Biochemist: The target is Pre-mRNA-splicing factor SPF27, and the binder is a nanobody, each chain numbered in sequence from its first residue shown. The complexes are computer models, and every statement about better or worse binding is a prediction drawn from them, not a measurement.
Target sequence: LKAANVFLFSSFSNLAFMIEIAQKEMQKFRKQIQDLNWQRKNDQLAGGAKLRELESNWVSLVSKNFEIERAIIQLENEVTQLRQQQGDENKENIRQDF
Starting nanobody, the first parent: QVQLAETGGGLVQPGGARTLSCAASESINSFVIIGWYRQAPGKPRELVAEIDRYGSARYGDSLKGRFTISRDNAANTVNLQMNNLAPEDTALYYCNADRVLRGRALDYWGQGTQVTVSS

Predicted starting complex, target first:
Amino acid sequence: LKAANVFLFSSFSNLAFMIEIAQKEMQKFRKQIQDLNWQRKNDQLAGGAKLRELESNWVSLVSKNFEIERAIIQLENEVTQLRQQQGDENKENIRQDF
Amino acid sequence: QVQLAETGGGLVQPGGARTLSCAASESINSFVIIGWYRQAPGKPRELVAEIDRYGSARYGDSLKGRFTISRDNAANTVNLQMNNLAPEDTALYYCNADRVLRGRALDYWGQGTQVTVSS
């Protein structure tokens, strides 16, 4: 996600769209994580011949999914900051009129 | 360290319903996947249902919509609602929880709770 690089002047709709894309990508990884965990569990029950490989792949996917989750939180914080800036600009304009 | 405790097993009539509960000694939000497995005598252990941190569930092929897995964050439990039970559902049901810690997969199992469906 490159919200800051692409959108010098962000609108709420642009940030909401970027969050939606990130959530869809995260759901794709969630499905892969479930599938790989099923394989990992079957291997464990069958003697663990592929245990290291399946563990490494599963850990990697889980880690990527957490990275996307953190990116979504950062985007949500940016929305909050923009709302605060809008509120502050509105208060400043009212004060300047007085 | 992490402890998983299953409750809710027992004797059930065919066609009946039962809810199993898995309580964790740590927050259920610390796990990537929590699931229910079962093992009938003489058969391999099999997946019944699993649920991720975000509420997405997956079910074993043989269950045909009779079972529902859910999270209860207030009780810190993962529950398995079992409906229309049949004798083939007789098994020891295990809770399993998986997470990543320090770059490693850590898997935890409960001791199981017996569900017996008898005519």
């Amino acid at each position: 996600l490159k919200a800051a690089n692409v959108f010098l002047f962000s609108s709420f709709s642009n940030l909401a769209f970027m969050i939606e894309i990130a959530q869809k990508e995260m759901q794709k990884f969630r499905k892969q994580i479930q599938d790989l965990n099923w394989q990992r569990k079957n291997d464990q029950l069958a003697g663990g011949a592929k245990l290291r490989e399946l563990e490494s792949n599963w850990v990697s996917l889980v880690s990527k999914n957490f990275e996307i989750e953190r990116a979504i939180i950062q985007l949500e914080n940016e929305v909050t900051q923009l709302r605060q800036q809008q509120g502050d600009e509105n208060k400043e304009n009212i004060r300047q009129d007085f | 360290q992490v402890q998983l405790a299953e409750t809710g097993g027992g004797l059930v009539q065919p066609g009946g319903a039962r809810t199993l509960s898995c309580a964790a000694s740590e927050s259920i939000n610390s796990f990537v996947i929590i699931g229910w497995y079962r093992q009938a005598p003489g058969k391999p252990r099999e997946l019944v249902a699993e649920i991720d941190r975000y509420g997405s569930a997956r079910y074993g092929d043989s269950l045909k919509g009779r079972f529902t897995i859910s999270r209860d964050n207030a009780a810190n439990t993962v529950n398995l609602q079992m409906n229309n039970l049949a004798p083939e559902d007789t098994a020891l049901y295990y809770c399993n929880a998986d997470r990543v810690l320090r770059g490693r997969a850590l898997d935890y199992w409960g001791q199981g709770t017996q569900v017996t469906v008898s005519s």
The first step is V32K+D107I, one swap in CDR1 and one in CDR3. What happens?

Structural biologist: The double variant is a far poorer predicted binder, so the parent stays. In the parent, V32 rests against the target's W58 and V62, while D107 forms salt bridges with the target's R40 and K41 and a hydrogen bond to its Q44. The model can't place either new side chain reliably. A likely reason is that lysine brings charge to a greasy contact while isoleucine gives up a charge that faces two basic residues, but the pair can't be separated here.

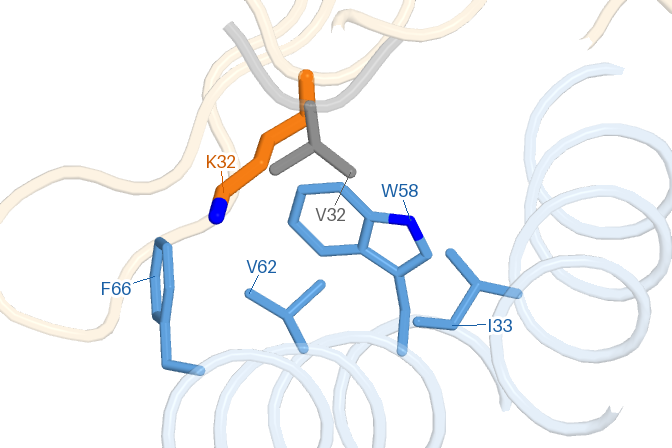
V32K close-up, with the old side chain in gray, the new one in orange and the target's I33, W58, V62 and F66 in blue. Each close-up shows one of several predicted models, with close polar atoms joined by dashes; the text goes by what most predictions agree on, which may be fewer bonds.

Biochemist: Next is R99I, a single swap in CDR3, on the same parent. How does it fare?

Structural biologist: It scores about level with the parent, and the swap isn't carried forward. Arginine and isoleucine alike make only marginal contact with the target's W58. Elsewhere, the binder's D107 loses its salt bridge with the target's R40. With so little contact at position 99 before or after, a small effect is unsurprising.

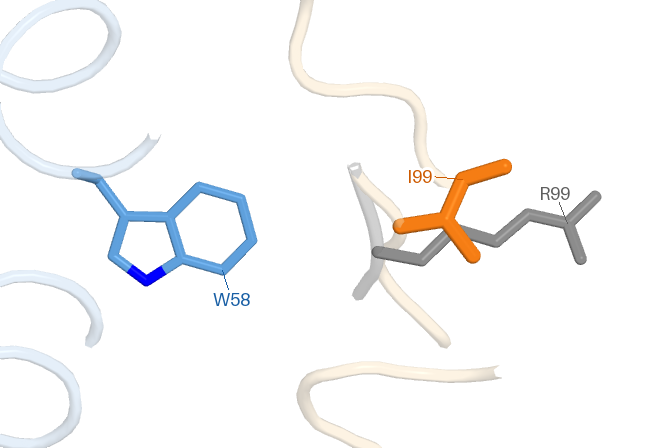
R99I close-up, showing the target's W58.

Biochemist: Now G103R, also in CDR3 and also alone. What does a side chain do there?

Structural biologist: Predicted binding is far weaker, and the parent is unchanged. G103 just grazes the target's V59, and the modelled position of R103 is too uncertain to interpret. Glycine has no side chain, so a long, charged one probably has trouble fitting beside that small hydrophobic valine. This swap is tested by itself, so the loss does belong to it.

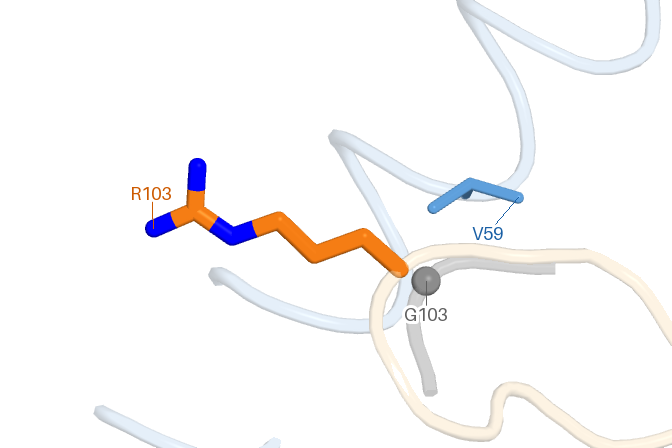
G103R close-up, showing the target's V59.

Biochemist: The next step combines N29D in CDR1, R58N in CDR2 and A105V in CDR3. Where does that land?

Structural biologist: It scores below the parent, which remains in place. Position 29 has no lasting contact with the target either way. R58 forms a salt bridge with the target's D35 and lies against its W38; N58 keeps only the tryptophan contact. V105 still touches the target's E55 and W58, but the backbone hydrogen bond from position 105 to E55 is gone. Contacts from the binder's Y37, S56 and D98 are lost too. Losing the positive charge opposite D35 plausibly hurts, though three swaps share the result.

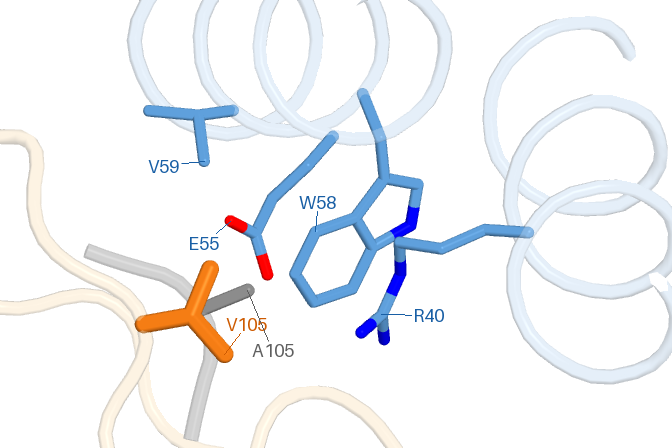
A105V close-up, showing the target's R40, E55, W58 and V59.

Biochemist: Two CDR3 swaps come next, D98L+A105G. What is the prediction?

Structural biologist: This pair is predicted to weaken binding greatly, so neither swap is kept. D98 has salt bridges with the target's R40 and K41, a hydrogen bond to its N37 and contact with its W58. A105 touches E55 and W58 and hydrogen-bonds to E55 through its backbone. Neither replacement is modelled clearly enough to read its contacts. Leucine can't supply the polar and charged interactions of aspartate, which may account for part of the loss; the share due to A105G is unknown.

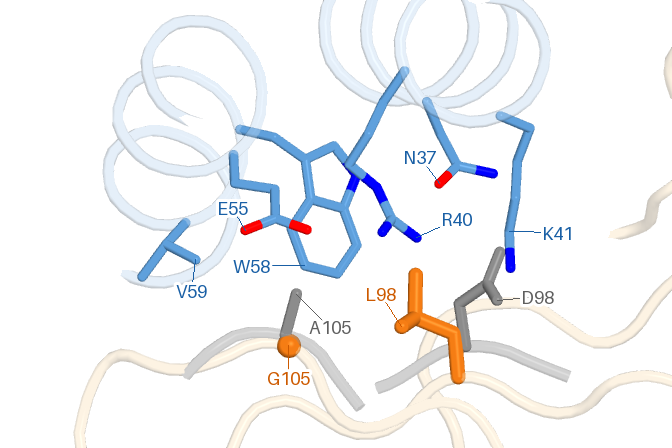
D98L and A105G close-up, showing the target's N37, R40, K41, E55, W58 and V59.

Biochemist: Then V32Y+Y54F+D98R, which touches all three CDRs. Does the combination hold up?

Structural biologist: It is a far poorer predicted binder, and the parent stands. Y54, in CDR2, lies against the target's M26, R30 and E69 and hydrogen-bonds to E69. Phenylalanine keeps the ring but lacks the hydroxyl. At position 98, arginine reverses the charge facing the target's R40 and K41, a probable source of repulsion. None of the three new side chains has a dependable modelled position, and nothing here shows which swap costs most.

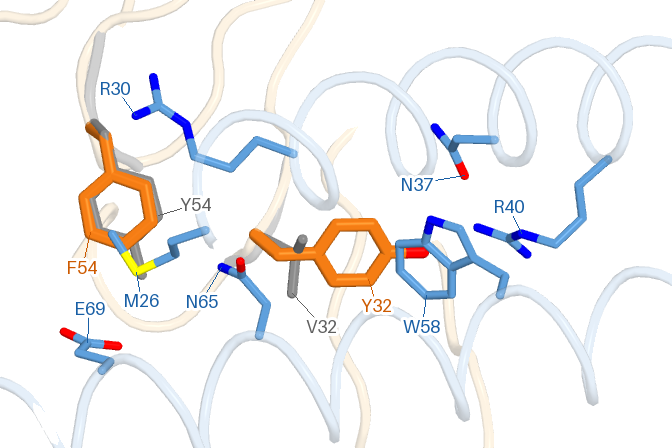
V32Y and Y54F close-up, with the variant laid onto the earlier design's pose and the target's M26, R30, N37, R40, W58, N65 and E69 shown.

Biochemist: On to CDR2 with A57T+R58K. How does this pair compare?

Structural biologist: It is a better predicted binder than the parent, so both swaps are carried forward. K58 keeps the salt bridge with the target's D35 and the contact with its W38, although it also sits near the like-charged K31. T57, like A57, only brushes the target's Q34. The contacts show that lysine can do arginine's job here, but they don't explain why the pair scores higher, or which swap helps.

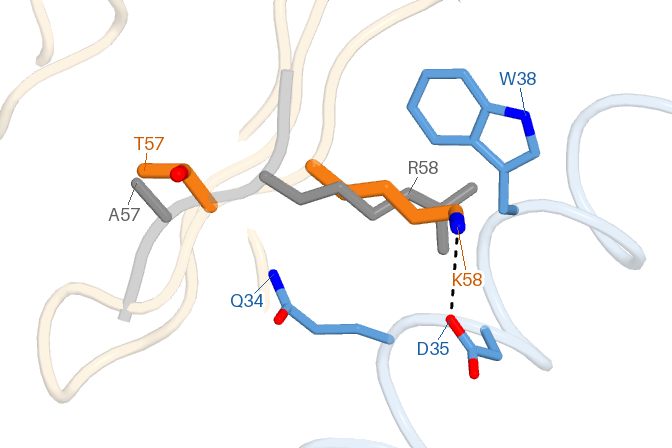
A57T and R58K close-up, showing the target's Q34, D35 and W38.

Biochemist: With T57 and K58 in the parent, the next step is V32G+S56D. What changes?

Structural biologist: Predicted binding becomes much weaker, and the parent keeps V32 and S56. Glycine removes the side chain that meets the target's W58 and V62. S56, in CDR2, hydrogen-bonds to the target's R30 and, through its backbone, to Q34. Neither new residue can be placed with any certainty. Lost hydrophobic surface at position 32 is a reasonable suspect, but the effect of S56D isn't isolated.

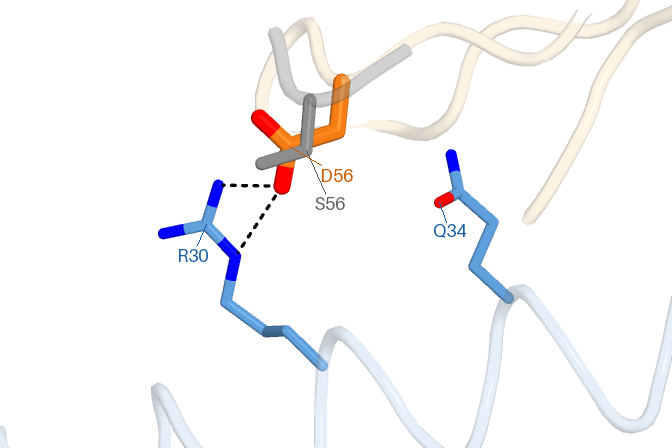
S56D close-up, showing the target's R30 and Q34.

Biochemist: Now I33P, a lone swap in CDR1. Is proline tolerated?

Structural biologist: It scores below the parent, so I33 stays. The isoleucine touches the target's Q34 and N37; the proline touches N37 and W58 instead. T57 gains a backbone hydrogen bond to Q34, but Y54 loses its contact with M26, D98 its hydrogen bond to N37, and A105 its backbone hydrogen bond to E55. Proline is rigid, so it may disturb the loop and, with it, these neighbours.

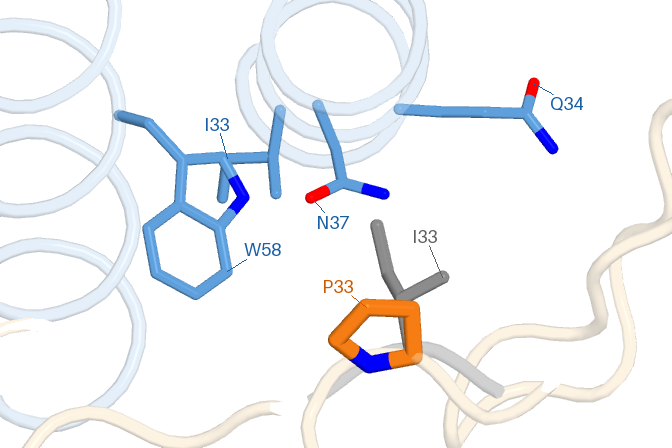
I33P close-up, showing the target's I33, Q34, N37 and W58.

Biochemist: Position 32 comes up again, this time alone, as V32N. What does that single swap do?

Structural biologist: It is a poorer predicted binder, and the parent is unchanged. Asparagine still touches the target's W58 but no longer V62. T57 gains a backbone hydrogen bond to Q34, while D52 loses its salt bridge with R30, Y54 its contact with M26, and D98 its hydrogen bond to N37. A polar side chain is probably a poor match for the hydrophobic valine at V62. Here the loss can be assigned to position 32 itself.

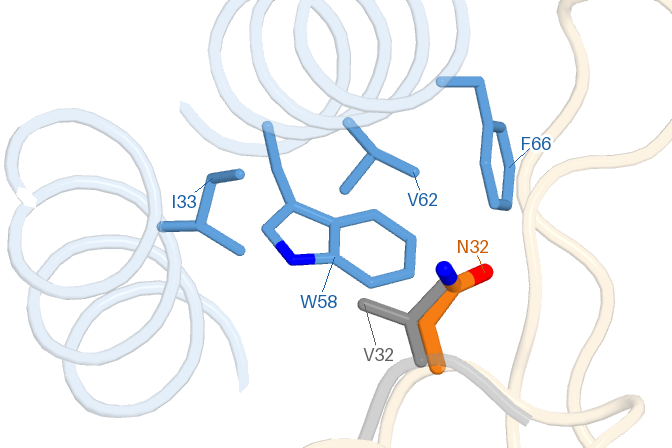
V32N close-up, showing the target's I33, W58, V62 and F66.

Biochemist: Y54 also gets a test of its own, with Y54I in CDR2. How does that turn out?

Structural biologist: Predicted binding is far weaker, so the tyrosine remains. In this parent it lies against the target's M26 and R30 and hydrogen-bonds to E69. Isoleucine keeps only the R30 contact. It has neither an aromatic ring nor a hydroxyl, and losing both likely explains the drop.

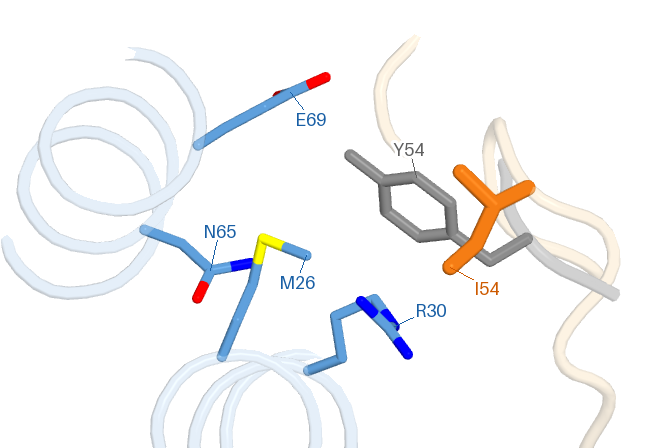
Y54I close-up, showing the target's M26, R30, N65 and E69.

Biochemist: R99I returns, now on the parent that holds T57 and K58. Is the answer the same as before?

Structural biologist: No, this time it scores above the parent, and I99 is carried forward. The direct contact is as slight as ever, a light touch on the target's W58. S56 gains a hydrogen bond to Q34, yet D98 loses its hydrogen bond to N37, and D107 loses its salt bridge with R40 and its hydrogen bond to Q44. That balance doesn't explain the gain. The same swap giving two answers suggests its effect depends on the rest of the design.

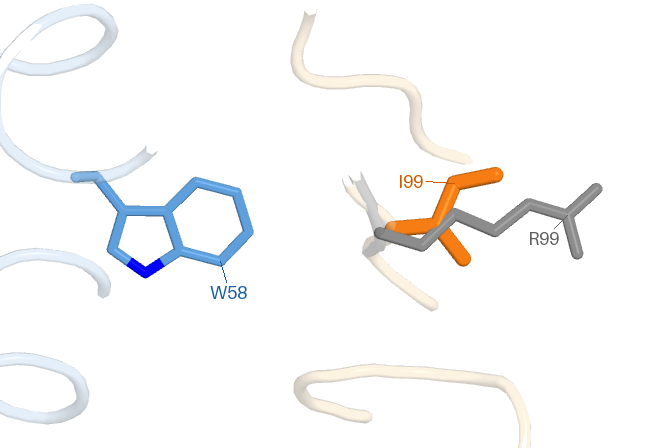
R99I close-up on the newer parent, showing the target's W58.

Biochemist: With I99 added to the parent, the next step is R53K+D98E, in CDR2 and CDR3. Both swaps keep their charge. Is that enough?

Structural biologist: It isn't; the pair is a far poorer predicted binder, and the parent stays. R53 has a salt bridge with the target's E69, and D98 has salt bridges with R40 and K41 plus contact with K41 and W58. The model gives no trustworthy placement for K53 or E98. Since charge is conserved, side-chain size or shape may matter at one or both positions, but the two aren't tested apart.

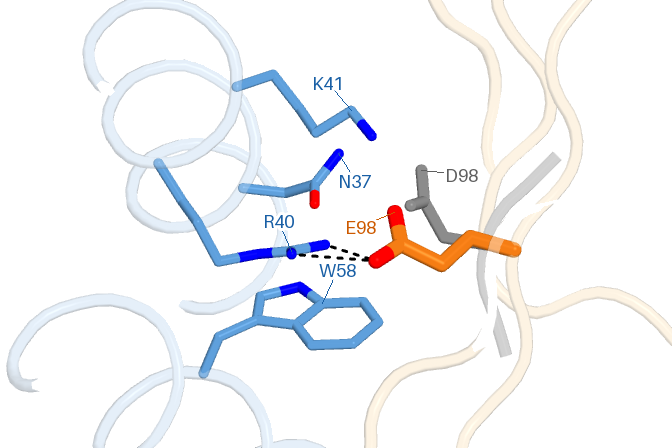
D98E close-up, showing the target's N37, R40, K41 and W58.

Biochemist: Next, D52E+G55S, both in CDR2. What follows from the longer acid and the added hydroxyl?

Structural biologist: Predicted binding is weaker, and neither swap is kept. E52 retains the salt bridge with the target's R30 and adds contact with Q34, while position 55 has no steady contact before or after. V32 and R53 each gain contact with F66, and Y54 gains a backbone hydrogen bond to R30. Only the hydrogen bond from S56 to Q34 disappears. On balance, the contacts don't account for the poorer score.

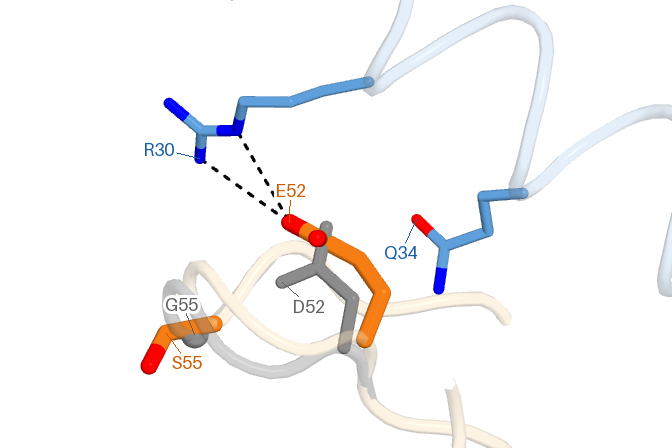
D52E and G55S close-up, showing the target's R30 and Q34.

Biochemist: Then D52R+S56T+A105I, two swaps in CDR2 and one in CDR3. What is the verdict?

Structural biologist: The triple variant scores far below the parent, which stays as it is. D52 has a salt bridge with the target's R30, S56 hydrogen-bonds to Q34, and A105 touches E55 and W58. All three replacements are too poorly defined in the model to interpret. Arginine at position 52 would set positive charge against R30, a plausible problem, but the blame can't be divided among the three.

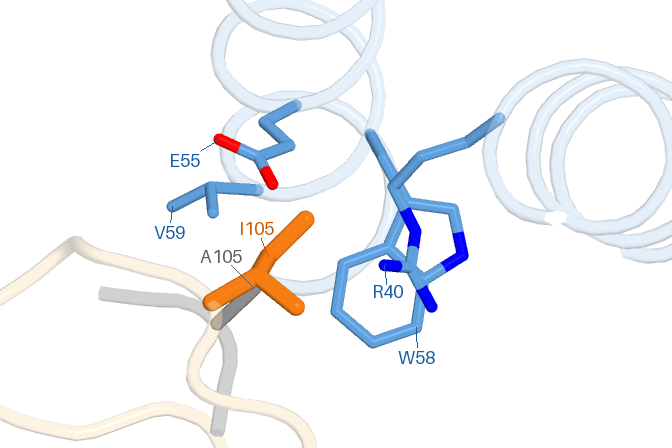
A105I close-up, showing the target's R40, E55, W58 and V59.

Biochemist: The next step is I33E+T57A+D98N, which also returns position 57 to its original alanine. How does it compare?

Structural biologist: It is a better predicted binder, and all three swaps are carried forward. E33 hydrogen-bonds to the target's Q34 and still touches Q34 and N37. N98 gives up the salt bridges with R40 and K41 but hydrogen-bonds to N37 and K41, and keeps its contact with K41 and W58. A57 merely skims Q34, as T57 does. Nearby, E50 gains a salt bridge with K41; D107 gains one with R40 but loses the one with K41, and A105 loses its backbone hydrogen bond to E55. Polar side chains at 33 and 98 seem to suit this polar stretch of the target, though the three swaps are not separated.

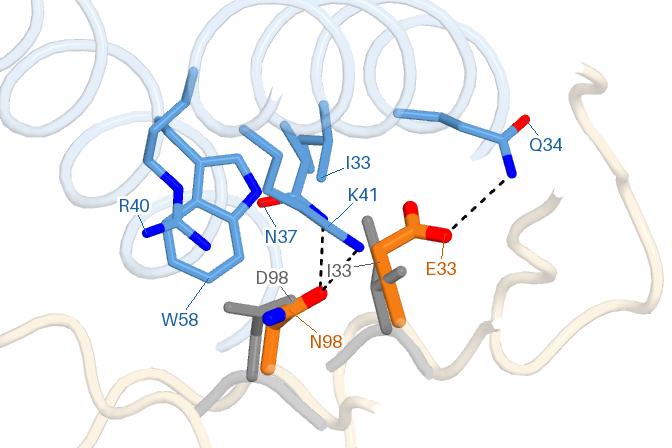
I33E and D98N close-up, showing the target's I33, Q34, N37, R40, K41 and W58.

Biochemist: So which design ends up best, and what does this target want from a binder?

Structural biologist: The last parent is the best, and a far better predicted binder than the start. It differs from it by I33E, R58K, D98N and R99I.
Final nanobody: QVQLAETGGGLVQPGGARTLSCAASESINSFVEIGWYRQAPGKPRELVAEIDRYGSAKYGDSLKGRFTISRDNAANTVNLQMNNLAPEDTALYYCNANIVLRGRALDYWGQGTQVTVSS

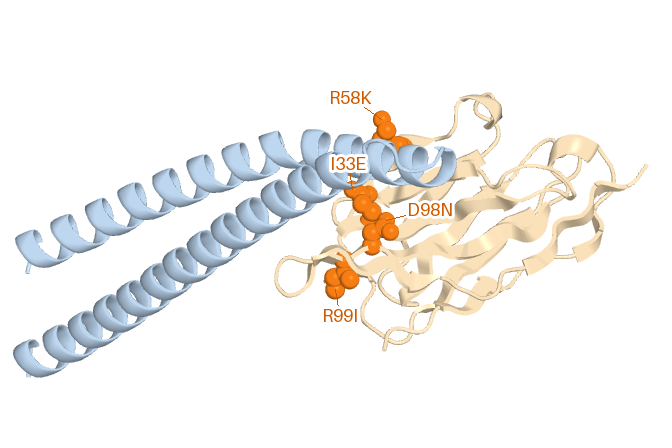
The whole final complex, with the target in pale blue, the nanobody in pale orange and the side chains that differ from the start as orange spheres.

Structural biologist: The predictions favor a hydrophobic patch ringed by polar and charged contacts. V32 and V100 meet the target's W58 and V62. Position 32 wants a modest hydrophobic side chain: asparagine alone weakens predicted binding, and lysine, tyrosine and glycine all appear in losing combinations. V100 is never varied. Y54 should stay tyrosine, since isoleucine alone costs a great deal.

Around that patch, position 58 favors a positive charge facing D35, with lysine in the best design. Position 33 favors glutamate over isoleucine, and proline is best avoided. Position 98 appears to favor asparagine, near N37 and K41; leucine, arginine and glutamate there all come in losing combinations. Those gains at 33, 58 and 98 come from grouped swaps, so credit for any one remains tentative.

Keep G103 free of a bulky charged side chain such as arginine. Keeping R53, S56, A105 and D107 is the cautious choice, as is keeping D52, because every step that changes them scores lower, always alongside other swaps. Isoleucine at 99 helps only in the later parent, so a swap that does nothing in one design can merit a second try in another.